A nanobody against the Escherichia coli Na(+)/H(+) exchanger YjcE

We start with a 122-residue nanobody that lies across several helices and a long loop of YjcE, reaching them mainly through CDR3. Every structure and binding effect here is inferred by computation, and none has been observed in an experiment.

The target sequence is: MWAFSAITGQKEEEAADLFMAKMAILSVQKTEQRLLRTSTENLDNELIMETGARVIGYMRRSEDDMSENDNSYICSGAKLERTFNLAALNARRAAIYQMRARQEVSDETLAKIVSELDVLETLIMDSR

The starting binder is: DVQLVESGGGSVQAGGSLRLSCAASGRTSSISVMAWFRQAPGKEREFVVAIRWSSGSTSYADSVKGRFTISVDNAKDTVYLQMNSLKPEDTAVYYCAAISHRGRYVRHTFYWGLGTQVTVSS

Computed backbone of the complex, before any changes:
């Protein structure tokens, strides 16, 4: 009997998007906790919590809720927001490799998503 | 649902100039970032420049700063890359990319052109 869990590439991407978002949110929460434990006078605890909440908020929003002018998320110049965005991106990368190891996505889906994450990482790193 | 067509590639001598164009068509209102990437033979694709559609702010790779300039014509949904003071190491296939902010859970959709060849001879 076929145990067929594979869906078309588009449906695989939708499942991956959900799992990556969950893992990214957890990573941002962990990063926030780390920063709060090590914060200095120059990084106010209130700013750390507000920035973390904003980044998490973007990851929980549906397509219908997104602003058309929400490009600052991708290429924010703010050092703190960039730290959270990189944590989220690294967690998404780890999540998609985990899904591939579980055979929940094809090699084609993995390659596509990883290449997109690489582009986003480049844009985040260059926004300094 | 977004198609990108690059043009303007070709061969020039070192120190010369070229102007690349990337025309976007389809559902272009969802585009948040336009970018150029390049890939030389045997090398990984590398970032060249990006422009944020709404603000016009730009980001350039260090290797091209001061020599390359990106601009946009919103009426034509087209971005341009003016490449001056070209060097042999600029030889590559240049790819236009569009990044849409559509998608659940802030996953951006990427669209890529087929690329245009730029060759800079010594």
């Amino acid at each position: 009997m076929w145990a067929f869990s594979a869906i078309t590439g588009q449906k695989e991407e939708e499942a991956a998007d959900l799992f990556m978002a969950k893992m990214a949110i957890l990573s941002v929460q962990k990063t926030e906790q780390r920063l709060l434990r090590t914060s200095t006078e120059n990084l106010d605890n209130e700013l750390i919590m507000e920035t973390g909440a904003r980044v998490i908020g973007y990851m929980r929003r549906s397509e219908d809720d997104m602003s058309e002018n929400d490009n600052s998320y991708i290429c924010s110049g703010a050092k703190l927001e960039r730290t959270f965005n990189l944590a989220a991106l690294n967690a998404r990368r780890a999540a998609i490799y985990q899904m591939r190891a579980r055979q929940e996505v094809s090699d084609e889906t993995l390659a596509k998503i990883v290449s997109e994450l690489d582009v986003l990482e480049t844009l985040i790193m260059d926004s300094r | 649902d977004v198609q990108l067509v690059e043009s303007g590639g070709g061969s020039v001598q070192a120190g010369g100039s070229l102007r690349l164009s990337c025309a976007a068509s389809g559902r272009t209102s969802s585009i948040s970032v336009m970018a150029w990437f390049r890939q030389a033979p045997g090398k990984e694709r590398e970032f060249v420049v990006a422009i944020r559609w709404s603000s016009g702010s730009t980001s350039y790779a260090d290797s091209v700063k001061g020599r390359f300039t990106i601009s946009v014509d919103n009426a034509k949904d087209t971005v341009y890359l003016q490449m001056n003071s070209l060097k042999p190491e600029d030889t590559a296939v240049y790819y236009c990319a569009a990044i849409s902010h559509r998608g659940r859970y802030v996953r951006h959709t990427f669209y890529w052109g087929l690329g245009t060849q730029v060759t800079v001879s010594s």

Numbering runs sequentially along each chain, with no antibody scheme. In CDR3, Y105 rests on the target's D17, L18 and A21, V106 on its Y58 and M59, and H108 on its Y73 and I74. The binder's R107 forms salt bridges with the target's E13, D17 and E116. Its F110 and framework residues F37 and F47 cover the target helix running from E116 to D126.

Our first candidate carries S32→N, I99→S and Y105→F, which are predicted to lower binding. Originally, S32 touches the target's N71, I99 grazes a hydrophobic patch, and Y105 hydrogen-bonds through its backbone to the target's R61. The mutant cannot be placed reliably, so we cannot say which change is responsible.

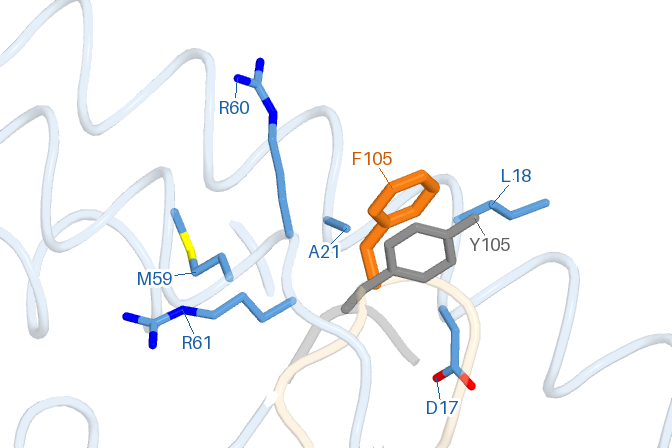
Y105→F near the target's D17, L18, A21 and R61, with the old side chain gray, the new one orange and target residues blue. Here and below, any dashes link polar atoms that lie close in one sampled model; the text follows the consensus of the predictions, so the two can differ.

When you put G103→L, Y105→L, V106→L and F110→L into the starting binder, predicted affinity falls. Again, no dependable pose emerges. These mutations reshape CDR3 at its contacts with the target's A21, Y58 and V119 all at once, so they say little about any single leucine.

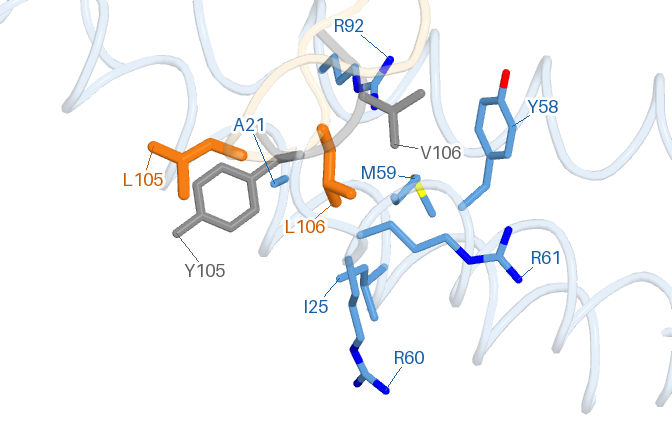
V106→L and Y105→L with the target's A21, Y58, M59 and R61.

For S32→T, R102→L, R104→K and R107→F, the model expects binding to fall. The pose is uncertain here too. R102 pairs with the target's E63 and R107 with its acidic cluster, and neither leucine nor phenylalanine can make a salt bridge. That is a plausible cost, and we keep the starting design.

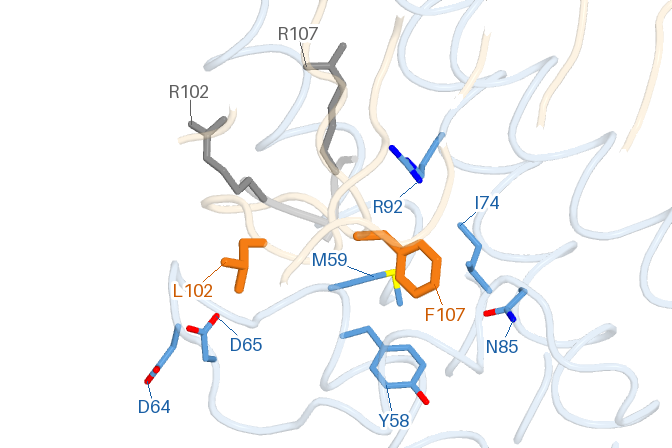
R107→F and R102→L with the target's Y58, M59, D64, D65 and R92.

Computed affinity after S30→K, S32→G and R104→P stands about level with that of the running best. K30 reaches the target's E63, while G32 and P104 make no lasting contact. The binder shifts, drawing Y105 off the target's D17 and V106 off its Y58. Gains and losses may cancel, and the mutations are set aside.

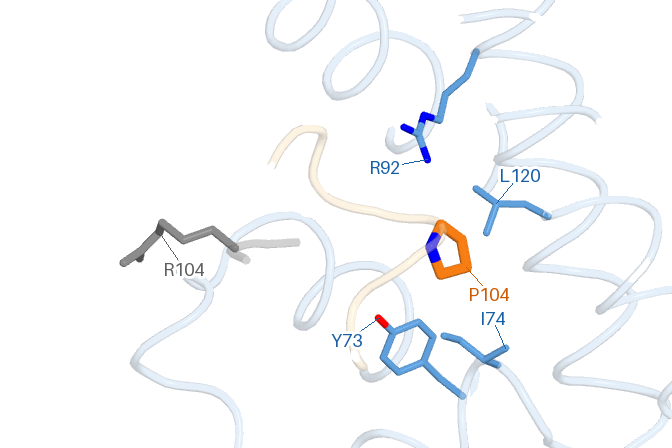
R104→P, with the old binder overlaid on the new pose and the target's Y73, I74, R92 and L120 drawn.

Introducing S54→Q, H101→N and V106→G is predicted to raise binding greatly. Q54 in CDR2 only brushes the target, and N101 gives up the histidine's contact with the target's E68. Where valine packed on the target's Y58 and M59, G106 makes a backbone hydrogen bond with Y58. Y105's backbone also gains a bond to the target's R92. Glycine may let the loop settle closer, though the credit belongs to the trio. This becomes the running best.

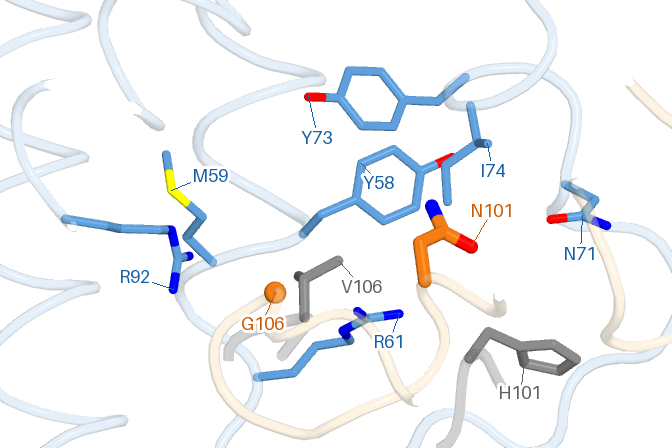
V106→G and H101→N with the target's Y58, M59, N71, Y73 and R92.

When you add S59→W and F110→V, predicted affinity rises. Serine 59 in CDR2 touched only the target's D126, whereas tryptophan spreads over C75, L123, D126 and S127. Its broad ring seems suited to spanning the loop and the helix. V110 keeps the target's E116 and V119 but lets go of L120. Both mutations are carried forward.

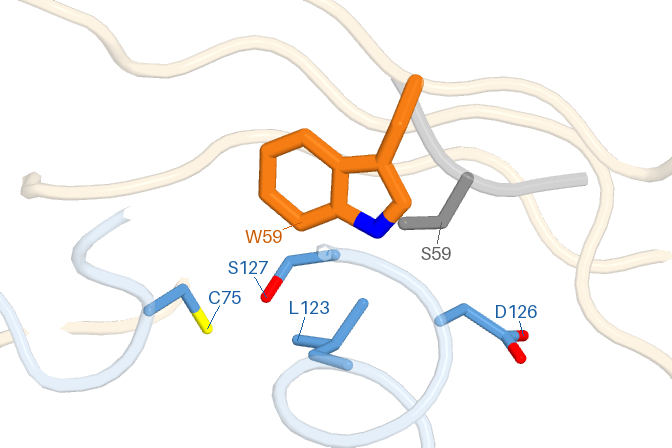
S59→W with the target's C75, L123, D126 and S127.

For A50→M and R102→Y, the model expects binding roughly to hold. M50 fills out a faint contact with the target's L123, but W59 loses that same residue. Position 102 trades a salt bridge with the target's E68 for packing on Y58, S72 and Y73. This looks like an even exchange, and the running best stays.

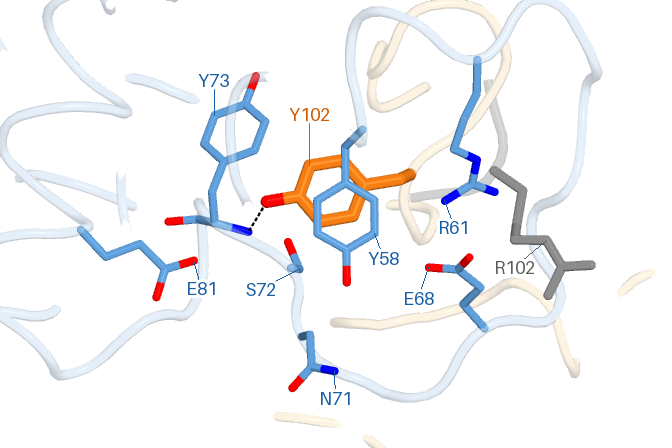
R102→Y with the target's Y58, E68, S72 and Y73.

Predicted affinity after W59→S and Y105→G stands below that of the running best. Of the tryptophan's partners, serine keeps only S127. G105 retains the backbone bond to the target's R92 but loses the packing on D17, L18 and A21, and G106's bond with Y58 goes too. Stripping two large side chains probably leaves too little surface buried.

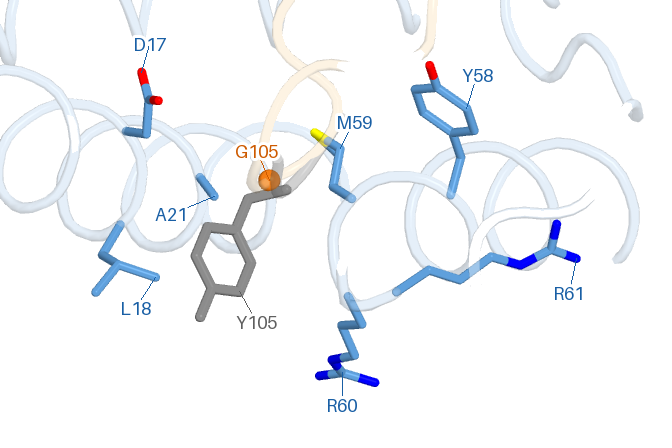
Y105→G with the target's D17, L18, A21 and R61.

Introducing S30→R, S100→V, Y105→L and T109→A is expected to raise binding. L105 covers the target's D17, L18 and A21 as tyrosine did and keeps both backbone bonds, so this spot does not appear to require a ring. R30 in CDR1 skims the acidic loop at the target's D64 and D65, while V100 and A109 make little or no contact. The binder's S29 and S32 gain contacts with the target's N71. We cannot single out a cause, and all four mutations join the running best.

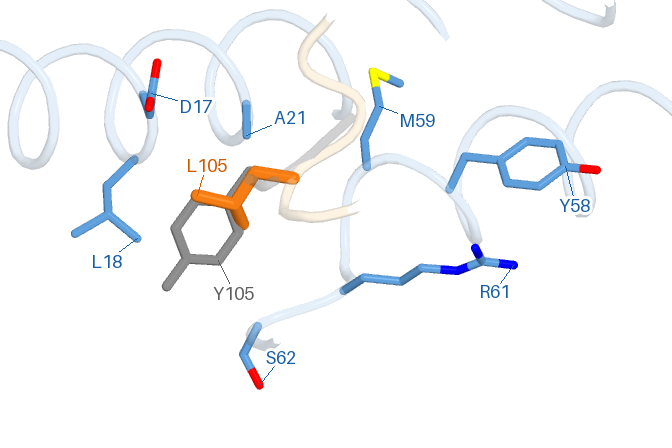
Y105→L with the target's D17, L18, A21 and R61.

When you put in R30→Y, G103→N and G106→R, predicted affinity falls sharply. Y30 finds the target's M66 and N103 its E63. But R106 lies against the target's D17, without the backbone bond to Y58, and L105 loses both L18 and its bond with R61. Side chains in place of the glycines may push CDR3 out of its seat.

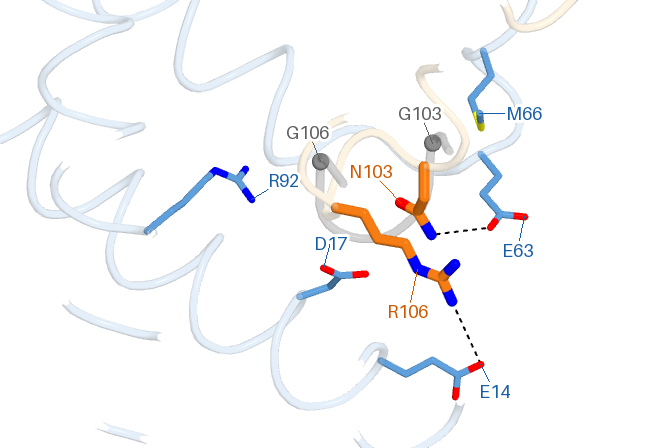
G106→R and G103→N, with the old binder overlaid on the new pose and the target's E14, D17, E63 and R92 drawn.

For R52→E and W59→S, the model expects binding to fall. In CDR2, R52 donated a hydrogen bond to the backbone of the target's C75, and glutamate merely rests there. S59 bonds to the backbone of the target's D126 but gives up the tryptophan's broad packing. One small polar contact seems a poor substitute.

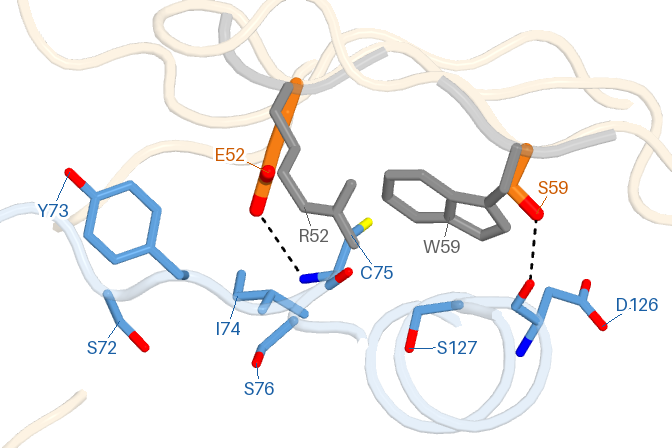
W59→S and R52→E with the target's C75, D126 and S127.

Computed affinity after I31→S, S32→T and L105→F stands far below that of the running best. Position 31 remains marginal, and F105 keeps the leucine's contacts. The clearer change is at 32, where serine hydrogen-bonded to the target's N71 and S72 and threonine has no stable contact. S29 loses its bond to N71 as well. A loosened CDR1 may contribute, although G32 was tolerated earlier in a shifted pose.

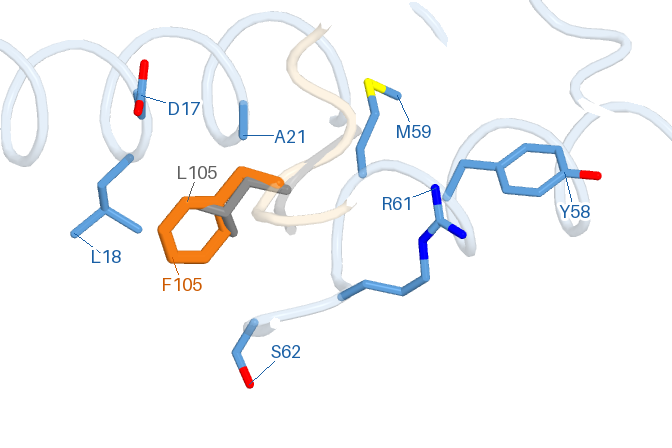
L105→F with the target's D17, L18, A21 and S62.

Introducing W59→S, L105→G and V110→I is predicted to lower binding steeply. S59 only grazes the target, and G105 abandons the D17, L18 and A21 patch, with G106 again losing its bond to Y58. I110 packs as valine did but lacks its backbone bond to the target's E116. The lost packing is the likeliest cost.

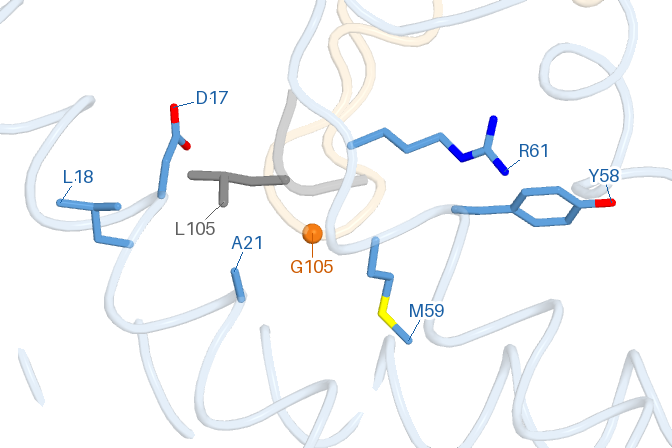
L105→G with the target's D17, L18, A21 and Y58.

When you put S32→K and V110→H into the binder, predicted affinity drops a long way. K32 just reaches the target's D70, and the CDR1 bonds to N71 and S72 disappear. H110 adds contact with the target's L120 but loses the backbone bond to E116. Even with a new salt bridge from R104 to the target's D17, the added contacts do not seem to repay the lost hydrogen bonds.

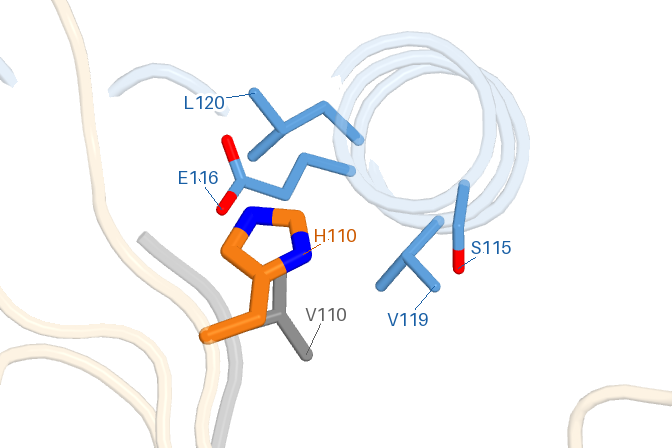
V110→H with the target's E116, V119 and L120.

For L105→F and G106→R, the model expects binding to fall. F105 still covers the same patch, and R106 packs on the target's Y58, M59 and Y73. R107 is even relieved of the like charge of the target's K112. Yet the backbone bonds to R61 and Y58 are both gone, which suggests that they matter more than extra bulk here.

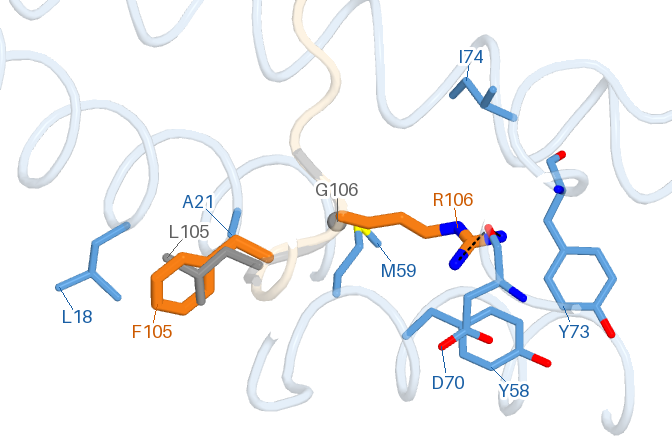
L105→F and G106→R with the target's L18, A21, Y58, M59 and Y73.

The best design overall therefore carries S30→R, S54→Q, S59→W, S100→V, H101→N, Y105→L, V106→G, T109→A and F110→V. It is predicted to bind far better than the start, with a confidently modelled interface.

Its sequence is: DVQLVESGGGSVQAGGSLRLSCAASGRTSRISVMAWFRQAPGKEREFVVAIRWQSGSTWYADSVKGRFTISVDNAKDTVYLQMNSLKPEDTAVYYCAAIVNRGRLGRHAVYWGLGTQVTVSS

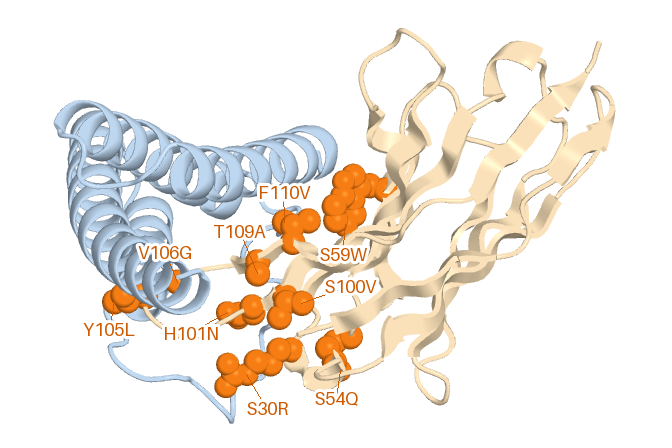
The whole final complex, with the target pale blue, the binder pale orange and the side chains that differ from the start as orange spheres.

So what does this target want? The predictions favor a CDR3 that lies close enough to bond backbone to backbone with the target's Y58 and R61. That means glycine at binder position 106 and a hydrophobic side chain, such as leucine, at 105 to cover the target's L18 and A21. They favor keeping R107 against the target's E13, D17 and E116, and H108 on its Y73 and I74.

Along the target's V119 to S127 stretch, they favor the binder's broad W59, compact V110 and framework F37 and F47. On the target's loop, they favor hydrogen-bonding residues, with S32 at N71 and R52 at C75. They argue against shrinking binder positions 59 or 105 to serine or glycine, putting arginine at 106, or enlarging 32. Since these mutations always came in groups, each preference remains an inference.